The starting design was a 65-residue minibinder, two helices joined by an aspartate-rich loop, and it had no reliably predicted position on its target, the regulatory protein MarR from unclassified Bacillota. All structures and binding changes described here were computed, not observed in experiments.

Target sequence: MERPKHLGARVRVLAQNIKQAFDRKLTALGLTTQQSFVLRYLYEHSEEKVYPKDIEKRFDLTHPTVSGLIQRLEAKDFVVCEPDDDDHRCKRIRMTQKAETCQQEIFRHILSTERILTAGMSPEEVETFLRLLSLANDNLCAELQKEELEQ

Starting binder sequence: MTEEEAEEEALVAAYFFLVVLADDDDDDDDDDEERRLLIKMLIAYFKSVAEEVRSIRRFRRFRSQ

In silico complex, binder last:
Amino acid sequence: MERPKHLGARVRVLAQNIKQAFDRKLTALGLTTQQSFVLRYLYEHSEEKVYPKDIEKRFDLTHPTVSGLIQRLEAKDFVVCEPDDDDHRCKRIRMTQKAETCQQEIFRHILSTERILTAGMSPEEVETFLRLLSLANDNLCAELQKEELEQ
Amino acid sequence: MTEEEAEEEALVAAYFFLVVLADDDDDDDDDDEERRLLIKMLIAYFKSVAEEVRSIRRFRRFRSQ
């Protein structure tokens, strides 16, 4: 009789190792996860004027929470707060070159991680791996839905 | 937004998903507020990226006809 393969534990360990590698990269860049979310938003909207209210709306956050995030980003030289020409009491928020470089480094790390994960696999093996992962997930999701309906 | 940009944002969002939601199942009271904040930010970010990706995939499907 074949032993159980411990698939659930193996998936969890892999996910935690990917997380650990990404956390280490953010730490090396001097970023917390919260700061990274805000910087990513600014990076995606670099062609626009961005104000604290935009961040409040985007993330459904309170003004004090956003004010604190911005202050910490400014203290680390990731953003600059400038008076706005349209409303002299409003401060627009811009990324520094330091922050833009960090966003590029984060994406390069993500691409490198994807390459490392598939190292030693043929293209066919990668496609099979993806299909089998999806199948396993779909099987368990279907079982969970069935259990909810019986309750 | 181009297809490549949308795929980049989807991949970035997936990694942020891992950071926030693949934590140990440790419900430590010391960081509950920070974790709630991170989950809220992730949900907002993920919904926006998912909508952009769906829009591009619908456009691709029409063009492939």
């Amino acid at each position: 009789m074949e032993r159980p393969k411990h698939l659930g534990a193996r998936v969890r360990v892999l996910a935690q190792n990917i997380k650990q590698a990404f956390d280490r990269k953010l730490t090396a860049l001097g970023l917390t996860t919260q700061q990274s979310f805000v910087l990513r938003y600014l990076y995606e909207h670099s062609e626009e004027k961005v104000y604290p209210k935009d961040i409040e709306k985007r993330f459904d956050l309170t003004h004090p929470t956003v004010s604190g995030l911005i202050q910490r980003l400014e203290a680390k030289d990731f953003v600059v707060c400038e008076p706005d020409d349209d409303d002299h009491r409003c401060k627009r928020i811009r990324m520094t070159q330091k922050a833009e470089t960090c966003q590029q480094e984060i994406f390069r790390h993500i691409l490198s991680t994807e390459r490392i994960l598939t190292a030693g696999m043929s293209p066919e093996e990668v496609e099979t791996f993806l299909r089998l992962l999806s199948l396993a997930n779909d099987n368990l999701c279907a079982e969970l839905q069935k259990e909810e309906l019986e309750q | 937004m181009t297809e490549e940009e949308a795929e980049e944002e989807a991949l970035v969002a997936a990694y942020f998903f891992l950071v926030v939601l693949a934590d140990d199942d440790d419900d430590d009271d010391d960081d509950d507020e920070e974790r709630r904040l991170l989950i809220k930010m992730l949900i907002a970010y993920f919904k926006s990226v998912a909508e952009e990706v769906r829009s591009i995939r619908r456009f691709r499907r029409f063009r492939s006809q």

Each round mutated the parent sequence, meaning the best binder so far. Round 1 made Phe16Leu/Leu42Glu, one mutation in each helix, with no established contacts to go on. The variant was predicted to bind more weakly than the parent sequence. It also lacked a dependable pose, so contacts could not explain the loss.

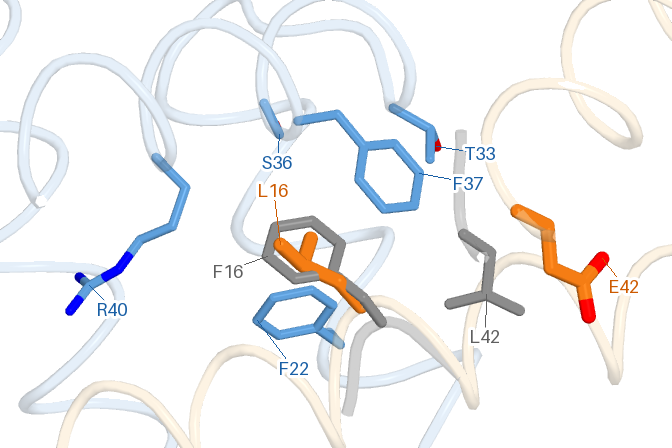
Phe16Leu/Leu42Glu, with old side chains in gray, new ones in orange, and target Phe22, Thr33, Ser36, Phe37 and Arg40 in blue. The close-ups each come from a single predicted structure, whose polar contacts are dashed; the discussion ignores those that don't recur across predictions.

Round 2 tried Val12Asp/Asp23Gln, adding a charge to the first helix and removing one from the loop. The variant showed a loss in predicted affinity, and its placement remained uncertain. Aspartate suits helices poorly, which may have contributed.

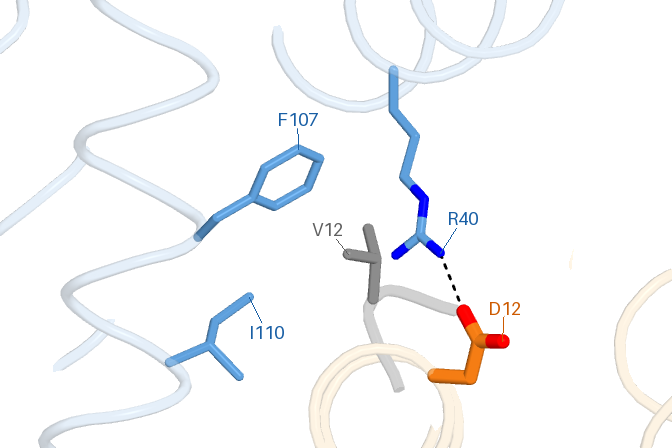
Val12Asp beside target Arg40, Phe107 and Ile110.

In round 3, Glu9Gly/Glu34Leu removed an acid from each helix. As a result, predicted affinity was neither appreciably gained nor lost, and the parent sequence stayed. Gly9 only grazed target Arg40 and Glu44, as Leu34 did target Gln34, perhaps too lightly to matter.

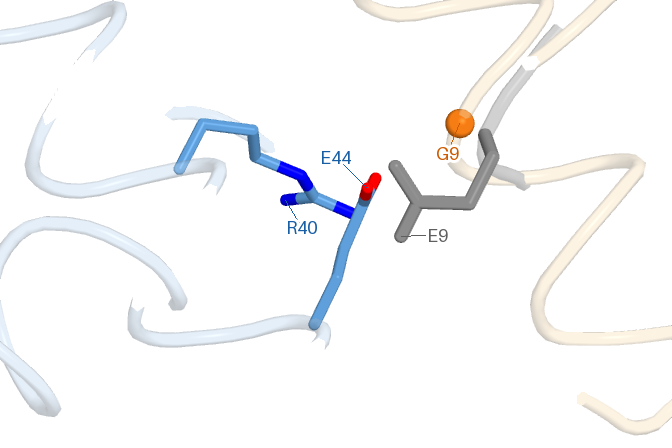
Glu9Gly beside target Arg40 and Glu44.

Round 4 returned to two first-helix positions with Glu9Asn/Phe16Leu. The computed verdict was essentially unchanged binding. No trustworthy pose emerged, and the starting design remained the parent sequence.

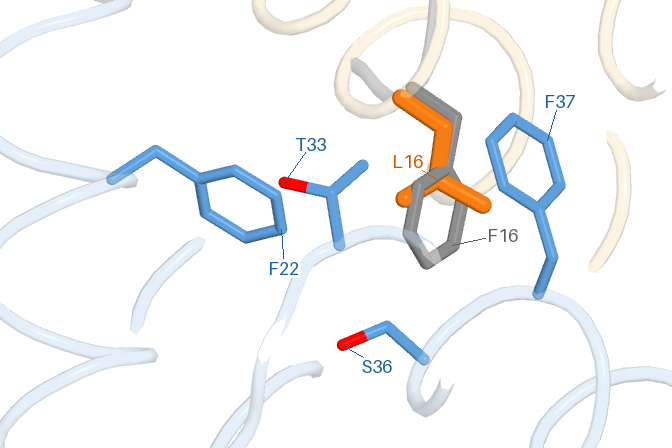
Phe16Leu with target Phe22, Thr33, Ser36 and Phe37.

Round 5, Val19Leu/Ala22Val/Arg61Ala, enlarged two nonpolar side chains where the first helix met the loop and removed a charge near the C-terminus. What it produced was tighter predicted binding, and the variant became the parent sequence. The binder now had a defined pose: Leu19 rested against target Phe22, Asp23 and Thr33, and Val22 against target Ala15, Gln16 and Lys19, while Ala61 made no lasting contact. The added nonpolar surface plausibly anchored this end of the helix, although no mutation was tested alone.

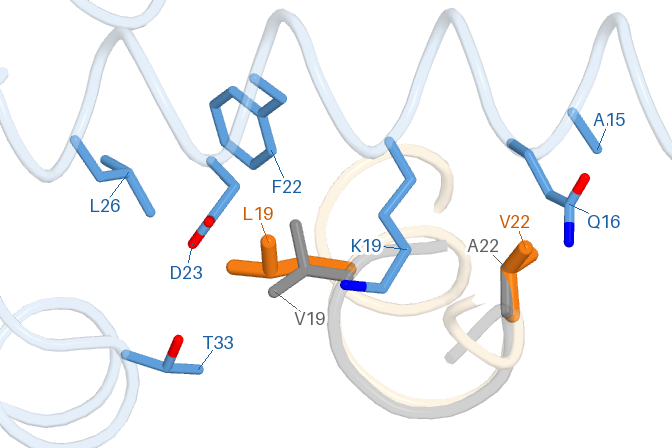
Val19Leu/Ala22Val with target Ala15, Gln16, Lys19, Phe22, Asp23, Leu26 and Thr33.

Round 6 made Leu18Gln/Asp25Val, where Leu18 had lain against target Ile18 and Asp25 had hydrogen-bonded to target Gln16. Placed in the parent sequence, the pair shifted predicted binding unfavorably. The pose became uncertain, possibly because a nonpolar contact had turned polar and valine could offer no side-chain hydrogen bond.

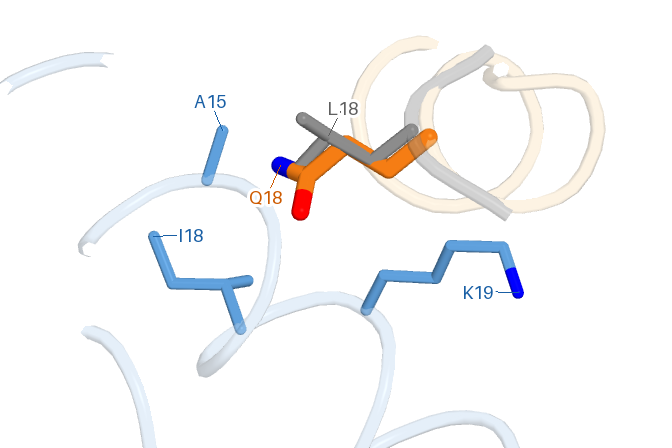
Leu18Gln near target Ala15, Ile18 and Lys19.

Round 7 tested Glu34Asp/Leu42Ile. Glu34 had brushed target Gln34, and Leu42 had packed against target Phe37. Compared with the parent sequence, the variant was expected to bind more weakly, and it could not be placed reliably. Isoleucine branches closer to the backbone than leucine and may have fitted the ring less well, though the shortened acid could also have mattered.

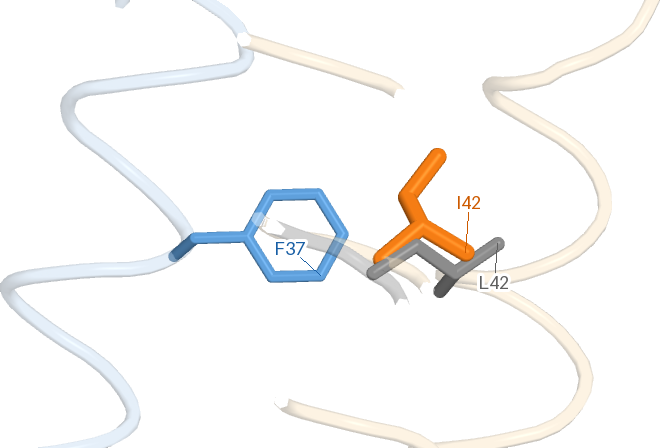
Leu42Ile next to target Phe37.

Round 8 introduced Leu19Tyr/Asp24Met. Leu19 had sat among target Phe22, Asp23 and Thr33, and Asp24 had formed a salt bridge with target Lys19. Modelled against the target, the variant lost affinity and had no settled pose. Tyrosine may have been too bulky for the leucine's niche, but its effect could not be separated from the loop mutation.

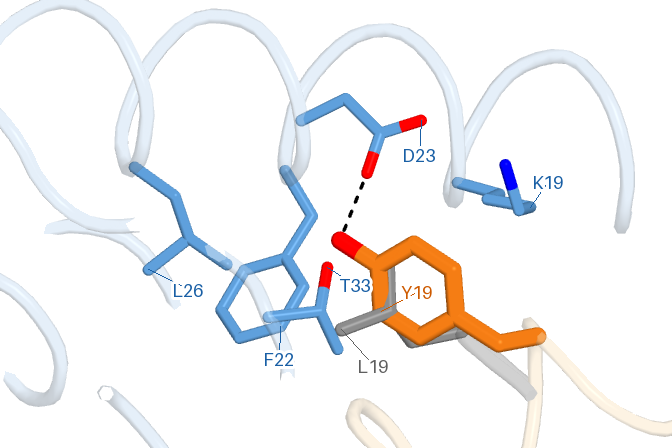
Leu19Tyr among target Lys19, Phe22, Asp23, Leu26 and Thr33.

Round 9 brought Leu11Asn/Glu34Ser. Leu11 had contacted target Ile110 and Glu114, while Glu34 had just reached target Gln34. As a result of the pair, predicted affinity was lost, along with a clear pose. A short polar amide was probably a poor partner for the target's isoleucine.

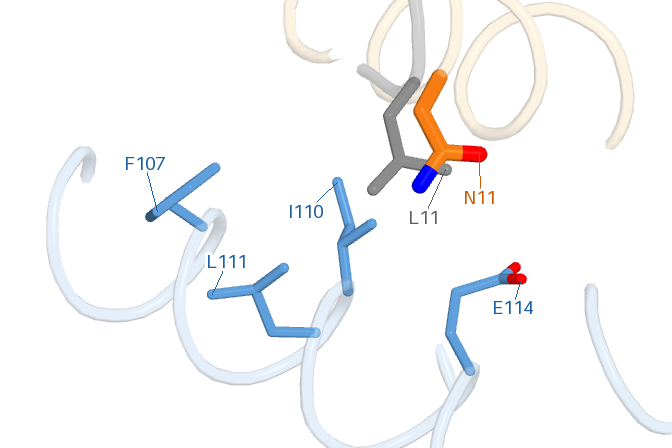
Leu11Asn with target Phe107, Ile110, Leu111 and Glu114.

Round 10 combined Asp24Asn/Leu38Phe/Ala44Val. Asp24 had paired with target Lys19, Leu38 had leaned on target Thr33 and Gln34, and Ala44 had met target Phe59. The verdict was reduced predicted binding. No reliable structure was available to explain it, though crowding by two larger side chains was one possibility.

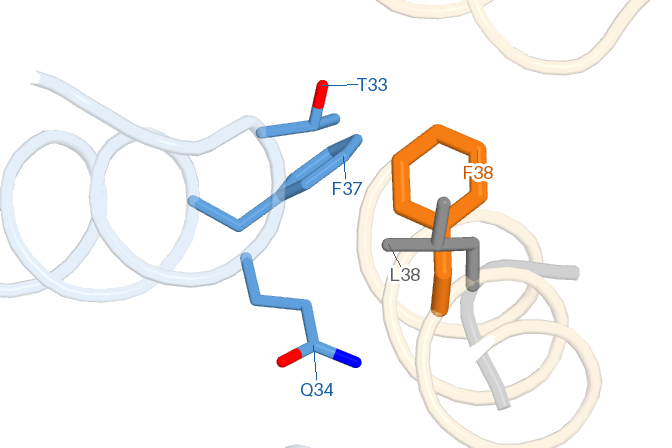
Leu38Phe beside target Thr33, Gln34 and Phe37.

Round 11, Asp24Ser/Ala44Gly, again altered the salt bridge to target Lys19 and the contact with target Phe59. This produced tighter modelled binding, and both mutations were carried forward. Ser24 only skimmed target Gln16 and Lys19, as Gly44 did target Arg58 and Phe59. Elsewhere, binder Val12 gained packing on target Ile110, while binder Tyr45 lost packing on target Tyr41 and hydrogen bonds to target Glu44 and Arg58. These contacts did not readily explain the gain; smaller residues may have let the binder settle differently.

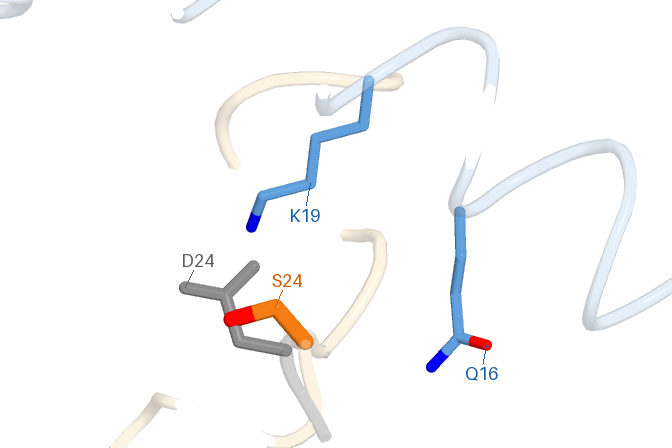
Asp24Ser near target Gln16 and Lys19.

Round 12 made Leu11Val/Leu19Gln. Leu11 had touched target Ile110 and Glu114, and Leu19 had packed against target Phe22, Asp23 and Thr33, with a backbone hydrogen bond to target Lys19. In the parent sequence, the pair shifted predicted binding sharply for the worse. Val11 retained only target Ile110. Gln19 kept the backbone bond and much of the packing, and hydrogen-bonded to target Asp23 and Thr33. Among other shifts, binder Glu9 lost its salt bridge to target Arg40. The new hydrogen bonds may not have repaid the cost of stripping water from glutamine.

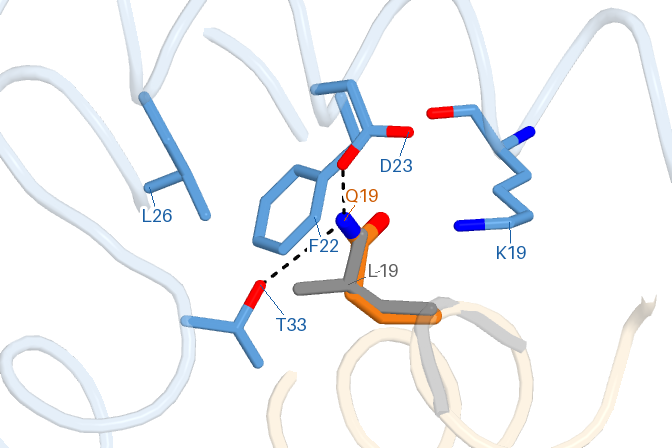
Leu19Gln with target Lys19, Phe22, Asp23, Leu26 and Thr33.

Round 13 tried Glu8Arg/Phe16Val. Glu8 had formed a salt bridge with target Arg40 and touched target Phe107, and Phe16 had lain against target Ser36 and Phe37. The variant was predicted to bind far more weakly than the parent sequence, with no dependable pose. Repulsion between the arginines and loss of aromatic packing were both plausible causes.

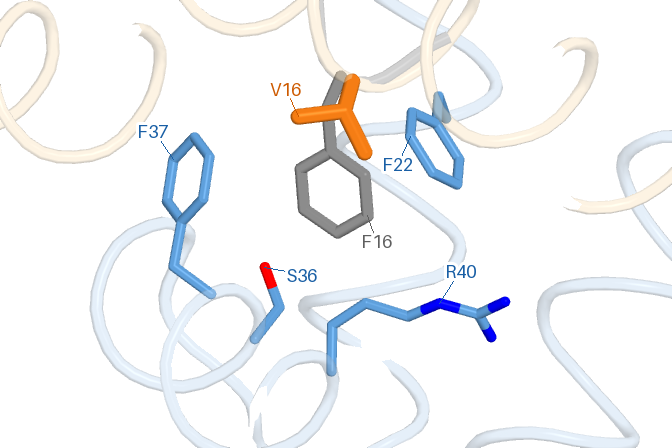
Phe16Val among target Phe22, Ser36, Phe37 and Arg40.

Round 14 tested Glu9Met/Leu38Asn. Glu9 had bridged to target Arg40 while touching the like-charged target Glu44, and Leu38 had packed against target Thr33 and Gln34. The variant showed a gain in computed affinity and became the parent sequence. Met9 rested on target Glu44, and Asn38 kept the contact with target Thr33 while hydrogen-bonding to target Gln34. Binder Tyr45 also regained its hydrogen bond to target Glu44. Relief of charge repulsion, a better polar match, or both may have outweighed the lost salt bridge.

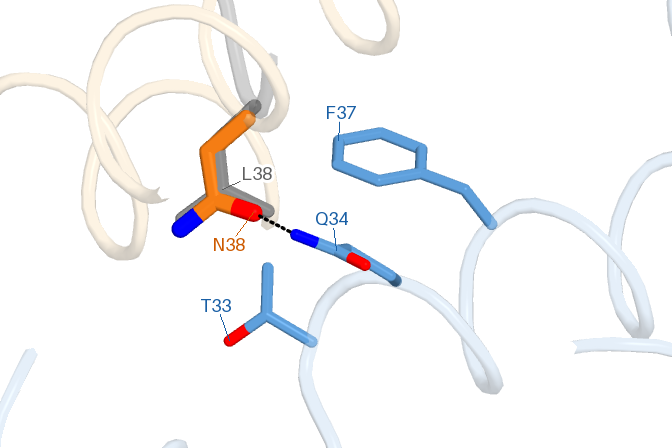
Leu38Asn beside target Thr33, Gln34 and Phe37.

Round 15 introduced Tyr15Arg/Lys40His. Tyr15 had nestled among target Ile18, Phe22, Ile110, Thr113 and Glu114, hydrogen-bonding to the last. Lys40 had touched target Asp60 and bonded to its backbone. As a result of these mutations, much predicted affinity was lost, and the pose became uncertain. Arginine probably could not replace an aromatic ring in that largely nonpolar pocket, though histidine's shorter reach may have contributed.

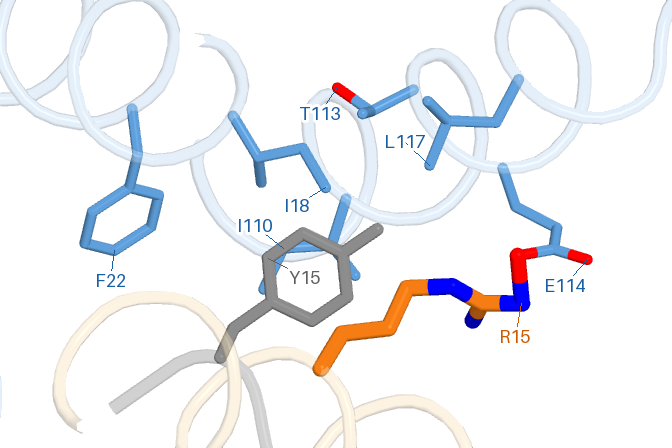
Tyr15Arg with target Ile18, Phe22, Ile110, Thr113, Glu114 and Leu117.

Round 16 made Met41Ile/Tyr45Phe. Met41 had reached target Gln34, Phe37, Phe59 and Leu61, and Tyr45 had lain against target Phe37, Arg40 and Glu44, hydrogen-bonding to that glutamate. The verdict was greatly reduced predicted binding. Ile41 no longer reached target Gln34, and Phe45 kept the packing but lacked the hydrogen bond. Binder Lys40 shifted its packing from target Asp60 to Leu61, and binder Leu37 picked up target Thr65. Either methionine's flexible reach or tyrosine's hydroxyl could have been the important loss.

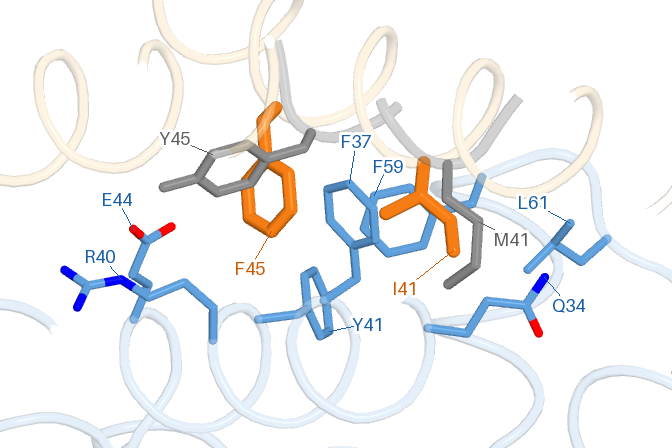
Met41Ile/Tyr45Phe with target Gln34, Phe37, Arg40, Tyr41, Glu44, Phe59 and Leu61.

Round 17 paired Glu8Asp/Leu19Gln. Glu8 had engaged target Arg40 and Phe107, and Leu19 target Phe22, Asp23 and Thr33. What this produced was weaker predicted binding. Asp8 still touched target Phe107 but lost the salt bridge, presumably for lack of length. Gln19 again hydrogen-bonded to target Asp23 and Thr33, and, as in round 12, binder Val22 lost its backbone bond to target Lys19. The repetition suggested that leucine suited this site better, although glutamine was never tested alone.

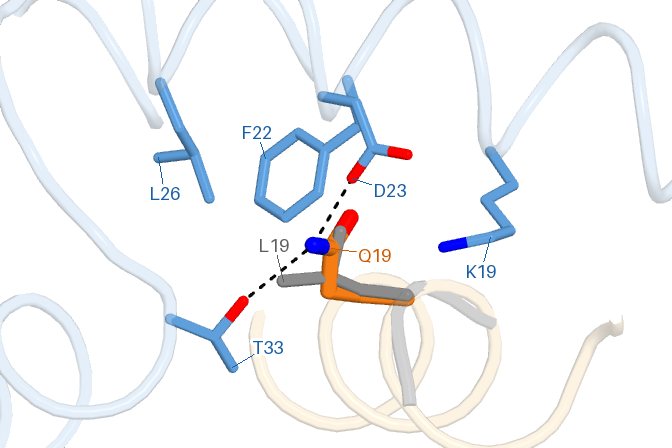
Leu19Gln among target Lys19, Phe22, Asp23, Leu26 and Thr33.

Round 18 tried Glu5Arg/Asp23Pro. Glu5 had made no persistent contact, and Asp23 had formed a backbone hydrogen bond with target Gln16. Placed in the parent sequence, the pair shifted predicted binding favorably and was kept. Arg5 hydrogen-bonded to the backbone of target Glu44, while Pro23 preserved the bond to target Gln16. The added contact, a stiffer loop, or both may have helped.

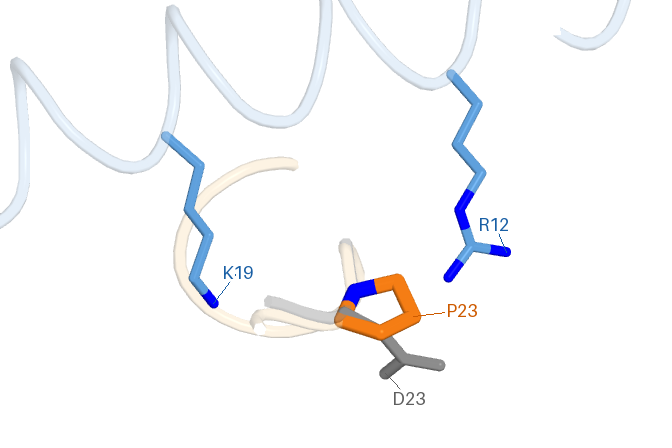
Asp23Pro near target Arg12 and Lys19.

That variant was the best overall, with a confidently modelled interface and far better predicted binding than the starting design. It carried Glu5Arg/Glu9Met/Val19Leu/Ala22Val/Asp23Pro/Asp24Ser/Leu38Asn/Ala44Gly/Arg61Ala.

Final binder sequence: MTEERAEEMALVAAYFFLLVLVPSDDDDDDDDEERRLNIKMLIGYFKSVAEEVRSIRRFRAFRSQ

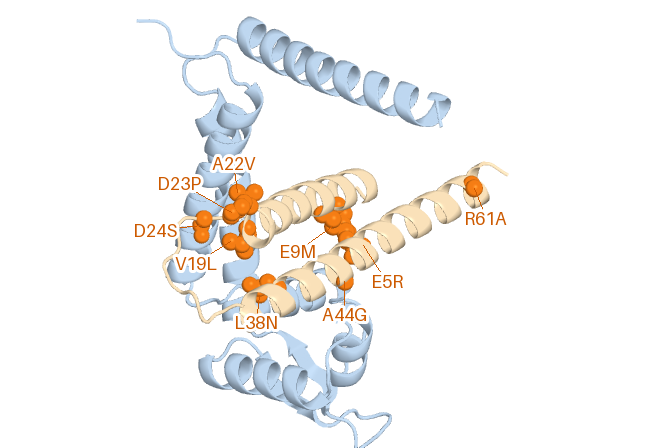
The final complex, with the target in pale blue, the binder in pale orange and side chains that differ from the start as orange spheres.

The predictions favored a binder whose first helix laid a nonpolar face across target Ile18, Phe22, Phe37 and Ile110. That face had leucines at 11, 18 and 19, valine at 12, phenylalanine at 16 and a tyrosine at 15 that also bonded to target Glu114. Binder Val22 extended the packing into the loop, while Met41 and Leu42 on the second helix covered target Phe37.

Around this core, the favored designs used polar side chains with matching partners: binder Glu8 with target Arg40, binder Asn38 with target Gln34, binder Lys40 with the backbone of target Asp60, and binder Arg5 and Tyr45 with target Glu44. They also had uncharged methionine at 9, proline at 23 and small residues at 24 and 44. Because mutations always came in groups, each preference remained an inference. With that caution, the predictions argued against putting charges or amides on the nonpolar face, adding aromatic bulk at 19 or 38, shortening or reversing the acid at 8, removing the hydroxyl at 45, and using beta-branched residues at 11, 16, 41 or 42.